# Designing a minibinder for a DUF354 domain-containing protein

Target, a DUF354 domain-containing protein: MRVLFYFVHPAKFHLFKATVNHLKAEGHQVDILITGRDILEELVQKEGWEYTKIFPNGRKMKGVHIWISAGVYMLLTIWKLFWFTWGKKYNLFVSDDLVTFVGRMKGIPSFFVTDDDLKGVPESVILVASAKYVFAPNVCDMGKYNSKKLGYDGYKSLAHLHPNRFTPDYTKVPDELKSTGEDYFFIRTVSATSTHDVGKRGIGDDLLRKIVKVLEPHGRVVLNSEREVAPDMKKYLLDFDKMDVAHIFAYAKVFISDSTTMCAEAAVLGVPALECDDWFNDFKQYEELSGRYKLLQGFSPDDFDGIKAKLDELLSMEDLSSEFQKRREHLLSEKDDVSAFIIWLIENYPNCIKEYFDDSVKVLKQFKQ

Starting binder: SFKDLDIEEKIDFILGIISKFFSGDFPEDFSEDDLDEDDLLEFFSSLTPEQKERIREVFKKKLKDFFEGENLDDLF

All structures and binding effects described here are computed, not measured.

## Candidate 1

Is binding lost with Phe67Trp + Asn71Tyr? The binder's Phe67, in helix 3, rests against target Phe101, Arg104, Ile126, Ala129 and Ser130. Its loop residue Asn71 grazes target Val125 and Lys144.

Prediction: Yes, binding declines, and the starting binder remains the parent sequence. Tyr71 gains a backbone hydrogen bond to target Tyr145, but Trp67 loses target Ile126 and Ala129. The larger ring may fit poorly, though either change could be responsible.

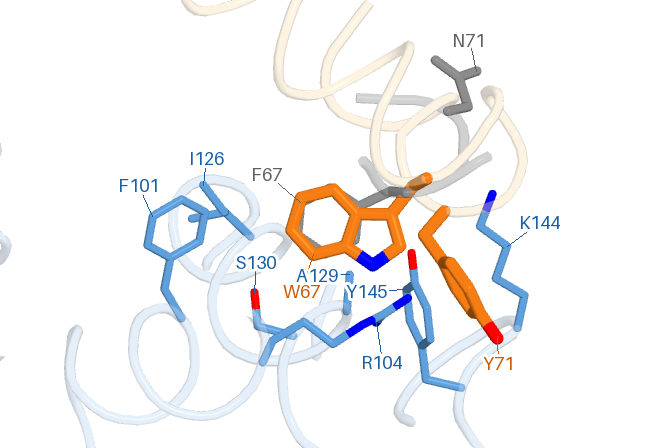
Phe67Trp + Asn71Tyr near target Phe101, Ile126 and Tyr145, with old side chains gray, new ones orange and target residues blue. Throughout, dashed lines are the polar contacts of just the one model drawn; the text counts only contacts that most of the models share.

## Candidate 2

How does Phe21Ile + Phe30Tyr affect affinity? Binder Phe21, in helix 1, touches target Trp79, Phe82 and Met105, while loop residue Phe30 meets the same Trp79.

Prediction: Affinity increases, and both changes enter the parent sequence. Ile21 contacts target Ile78 and Met105, and Tyr30 spans target Trp79 and Trp83. A compact branched side chain may suit this hydrophobic patch, or the wider aromatic contact may help.

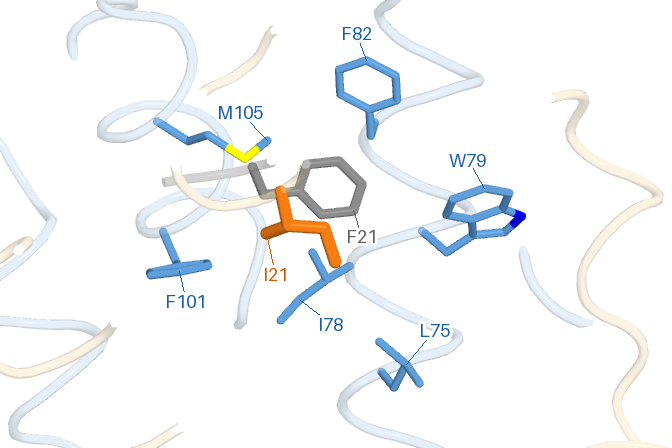
Phe21Ile among target Ile78, Trp79, Phe82 and Met105.

## Candidate 3

Is Ser31Asn + Leu75Phe worth synthesizing for tighter binding? Both lie in binder loops, where Ser31 brushes target Trp79 and Trp83, and Leu75 leans on target Ile126.

Prediction: Probably not; binding looks unchanged, so the parent sequence stays. Asn31 remains peripheral, while Phe75 adds target Met74 and Val125. These extra contacts bring no evident benefit.

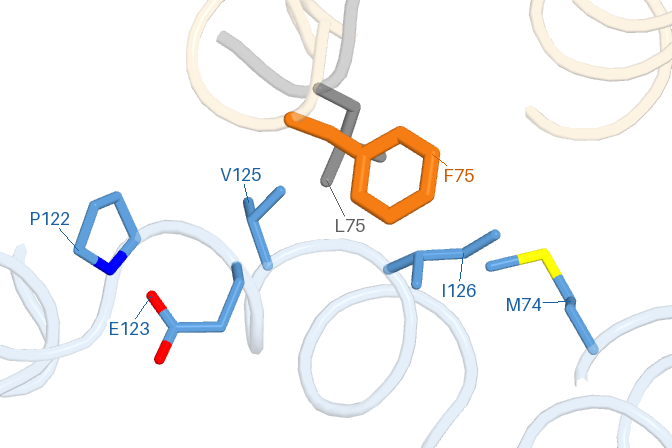
Binder Leu75Phe beside target Met74, Val125 and Ile126.

## Candidate 4

Is Ser23Lys + Leu75Phe predicted to bind more poorly than the parent sequence, as a colleague suspects? Binder Ser23, in helix 1, has no lasting target contact, and binder Leu75 touches target Ile126.

Prediction: No, it is expected to bind more strongly, and both changes are kept. Lys23 grazes target Met105, and Phe75 meets target Met74 and Ile126. Elsewhere, binder Glu70 gains a salt bridge to target Lys144, while binder Glu32 loses one to target Lys80. Since Leu75Phe gives no gain alongside Ser31Asn, its partner seems to matter, perhaps indirectly.

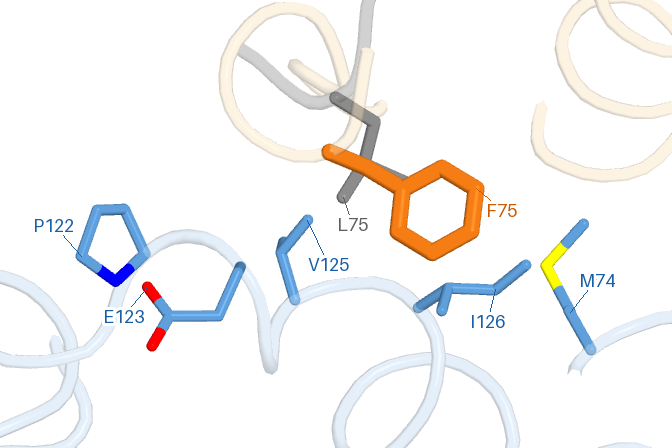
Binder Leu75Phe with target Met74, Glu123 and Ile126.

## Candidate 5

Is binding lost with Glu32Asp + Glu37Phe? Binder loop residue Glu32 touches target Trp83 and makes a backbone hydrogen bond to target Trp79. Glu37, in binder helix 2, contacts target Leu76 and hydrogen-bonds to the target's Tyr73 and Lys60 backbone.

Prediction: Yes, binding declines sharply, and neither change is kept. The binder can no longer be placed reliably, so its new contacts are unknown. Phenylalanine cannot make Glu37's side-chain hydrogen bonds, a plausible cause, although Asp32 may contribute.

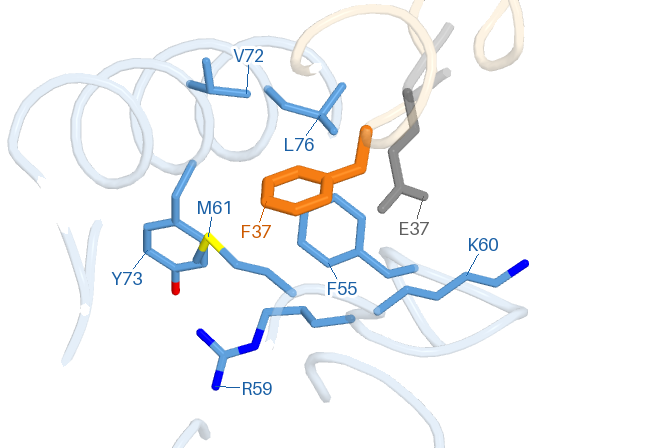
Glu37Phe near target Lys60, Tyr73 and Leu76.

## Candidate 6

What does Ser31Leu + Asp38Trp do to affinity? Binder Ser31 skims target Trp79 and Trp83, while Asp38, in helix 2, forms a salt bridge with target Lys60.

Prediction: Affinity decreases greatly, so the parent sequence stands. Leu31 stays marginal, and binder Phe26 loses target Trp83. Trp38 still touches the lysine but cannot pair with its charge, which probably explains part of the drop.

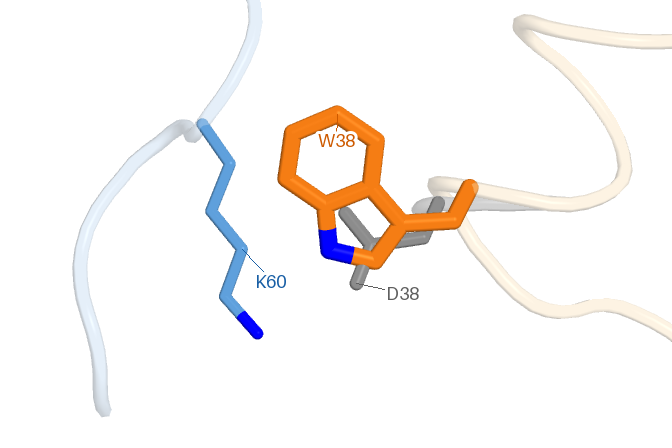
Asp38Trp beside target Lys60.

## Candidate 7

Is Ser45Glu + Phe66Lys worth making if your goal is tighter binding? Binder Ser45, in helix 2, just reaches target Ile68. Phe66, in helix 3, lies against target Arg104 and Met105.

Prediction: Yes, likely worth it, and both changes join the parent sequence. Glu45 grazes target His65, Lys66 retains only target Met105, and binder Glu70 loses its salt bridge to target Lys144. The contacts do not explain the gain.

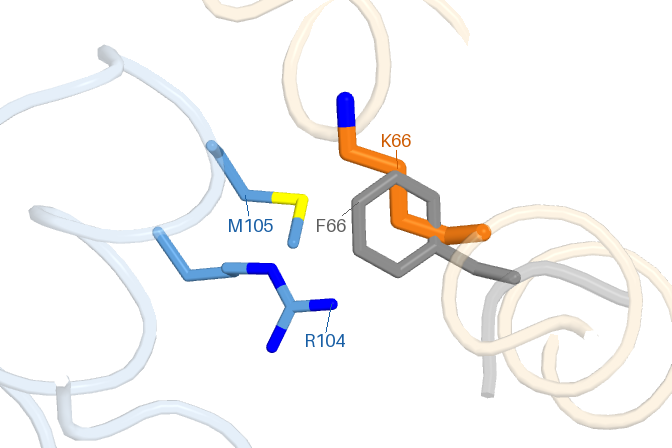
Phe66Lys next to target Arg104 and Met105.

## Candidate 8

A colleague expects Asp25Arg + Glu32Pro to weaken binding. Do you agree? Binder loop residue Asp25 brushes target Phe82 and Trp86, while Glu32 touches target Trp83 and bonds through its backbone to target Trp79.

Prediction: No, binding is comparable, and the parent sequence is retained. Arg25 only skims target Phe82. Pro32 preserves both of Glu32's interactions, suggesting that they do not require an acidic side chain.

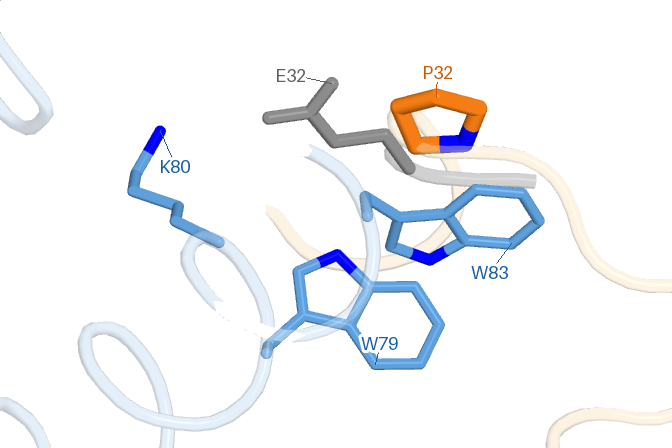
Glu32Pro near target Trp79, Lys80 and Trp83.

## Candidate 9

Does Phe22Trp + Phe67Leu cost any binding? Binder Phe22, in helix 1, contacts target Phe101 and Met105. Phe67 sits among target Arg104, Met105, Ile126, Ala129 and Ser130.

Prediction: Yes, binding falls steeply, and the pair is dropped. Trp22 keeps the same partners, but Leu67 holds only target Ile126 and Ala129. Together with candidate 1, this suggests that phenylalanine fills the site better than a larger or smaller residue, though neither candidate isolates position 67.

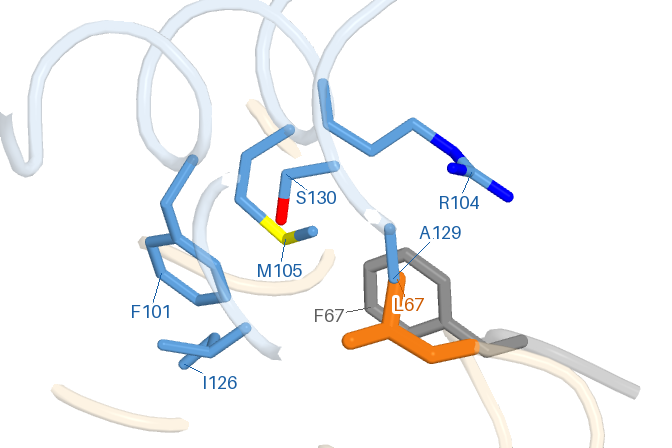
Phe67Leu among target Arg104, Met105, Ile126, Ala129 and Ser130.

## Candidate 10

How does affinity respond to Phe26Pro + Asp38Glu? Binder loop residue Phe26 rests on target Trp79 and Phe82, and Asp38 pairs with target Lys60.

Prediction: There is no discernible effect, so the parent sequence stays. Pro26 touches target Trp86 instead, and Glu38 maintains the salt bridge. Keeping that charge pair may be one reason the changes are tolerated.

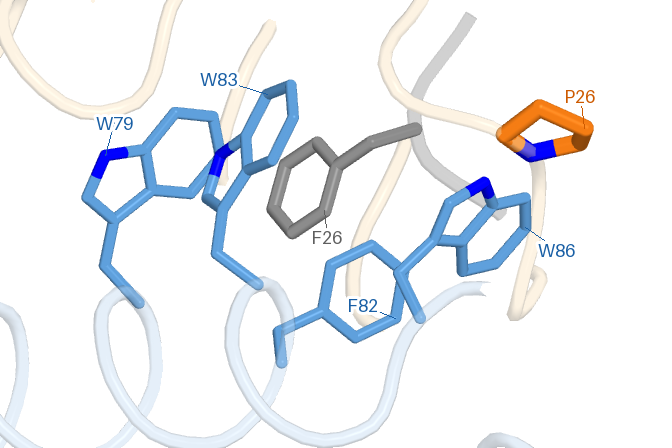
Phe26Pro with target Trp79, Phe82, Trp83 and Trp86.

## Candidate 11

Would you synthesize Leu35Phe + Asp38Glu to get tighter binding? Binder loop residue Leu35 contacts target Trp79, and Asp38 has its salt bridge to target Lys60.

Prediction: No, it probably binds worse, and it is set aside. Phe35 reaches target Leu76 as well as Trp79, but Glu38 loses stable contact with the target. Because Glu38 keeps the bridge in candidate 10, the bulkier Phe35 may be disturbing the local fit.

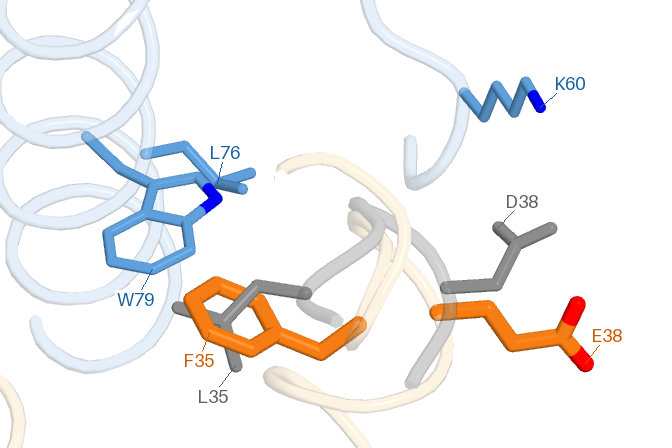
Leu35Phe + Asp38Glu near target Lys60, Leu76 and Trp79.

## Candidate 12

Is Glu28Phe + Glu32Pro predicted to be a poorer binder than the parent sequence, as a colleague believes? Binder loop residue Glu28 has no regular target partner, while Glu32 engages target Trp79 and Trp83.

Prediction: No, binding is similar, and neither change is carried forward. Phe28 finds no partner either, and Pro32 again preserves the backbone hydrogen bond and packing. The interface appears essentially undisturbed.

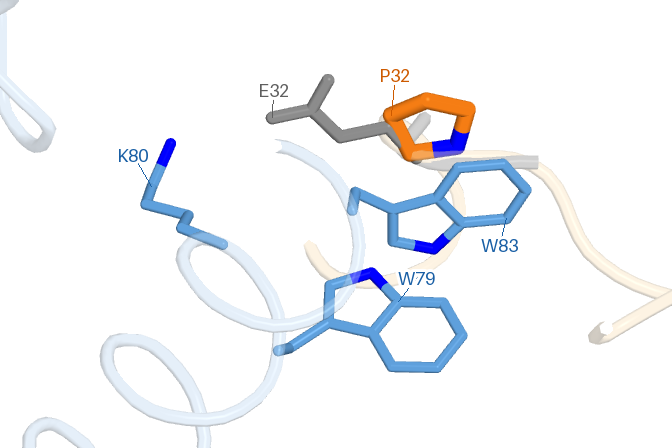
Glu32Pro beside target Trp79, Lys80 and Trp83.

## Candidate 13

Is binding lost with Ile17Val + Pro27Val? Binder Ile17, in helix 1, touches target Trp79, while loop residue Pro27 makes no consistent target contact.

Prediction: No, it is preserved, and the parent sequence remains as it is. Val17 still reaches target Trp79, and Val27 picks up target Trp83 and Trp86. The added contacts may be too peripheral to matter, or the smaller Val17 may offset them.

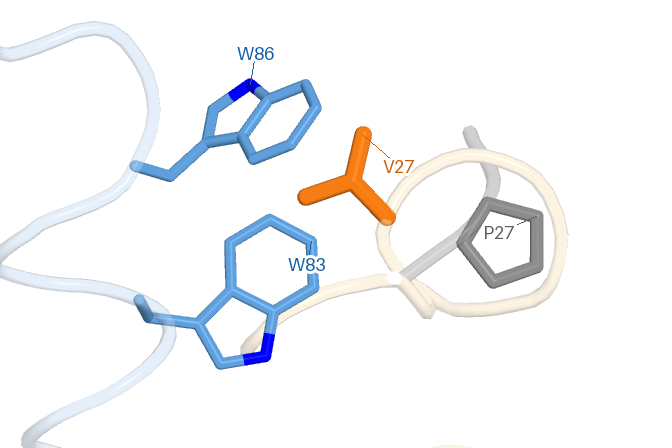
Pro27Val near target Trp83 and Trp86.

## The final design and what the target favors

The best design is candidate 7, carrying Phe21Ile + Ser23Lys + Phe30Tyr + Ser45Glu + Phe66Lys + Leu75Phe. It is predicted to bind far better than the starting binder.

Final sequence: SFKDLDIEEKIDFILGIISKIFKGDFPEDYSEDDLDEDDLLEFFESLTPEQKERIREVFKKKLKDKFEGENLDDFF

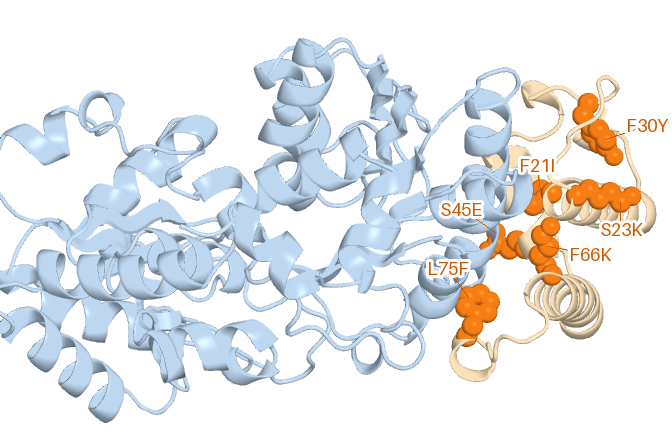
The final complex, with the target pale blue, the binder pale orange and side chains that differ from the start as orange spheres.

The predictions favor a broad hydrophobic face. Binder Ile17, Phe26, Tyr30 and Leu35 surround target Trp79, while binder Ile21 and Phe22 cover target Ile78, Phe82, Phe101 and Met105. Binder Ile14, Leu40, Leu41, Phe44 and Phe59 line the target helix from Val72 to Leu76, and binder Leu63, Phe67 and Phe75 gather at target Ile126.

They also favor polar anchors on the binder: Glu37 for its hydrogen bonds, an acid at 38 that reaches target Lys60, and a backbone hydrogen bond at 32, which glutamate or proline can supply.

Because every change comes paired, advice on single positions is an inference. The predictions argue against aromatics at binder positions 37 and 38, replacing Phe67 with leucine or tryptophan, and combining Phe35 with Glu38. Extra hydrophobic contact alone does not reliably improve predicted binding.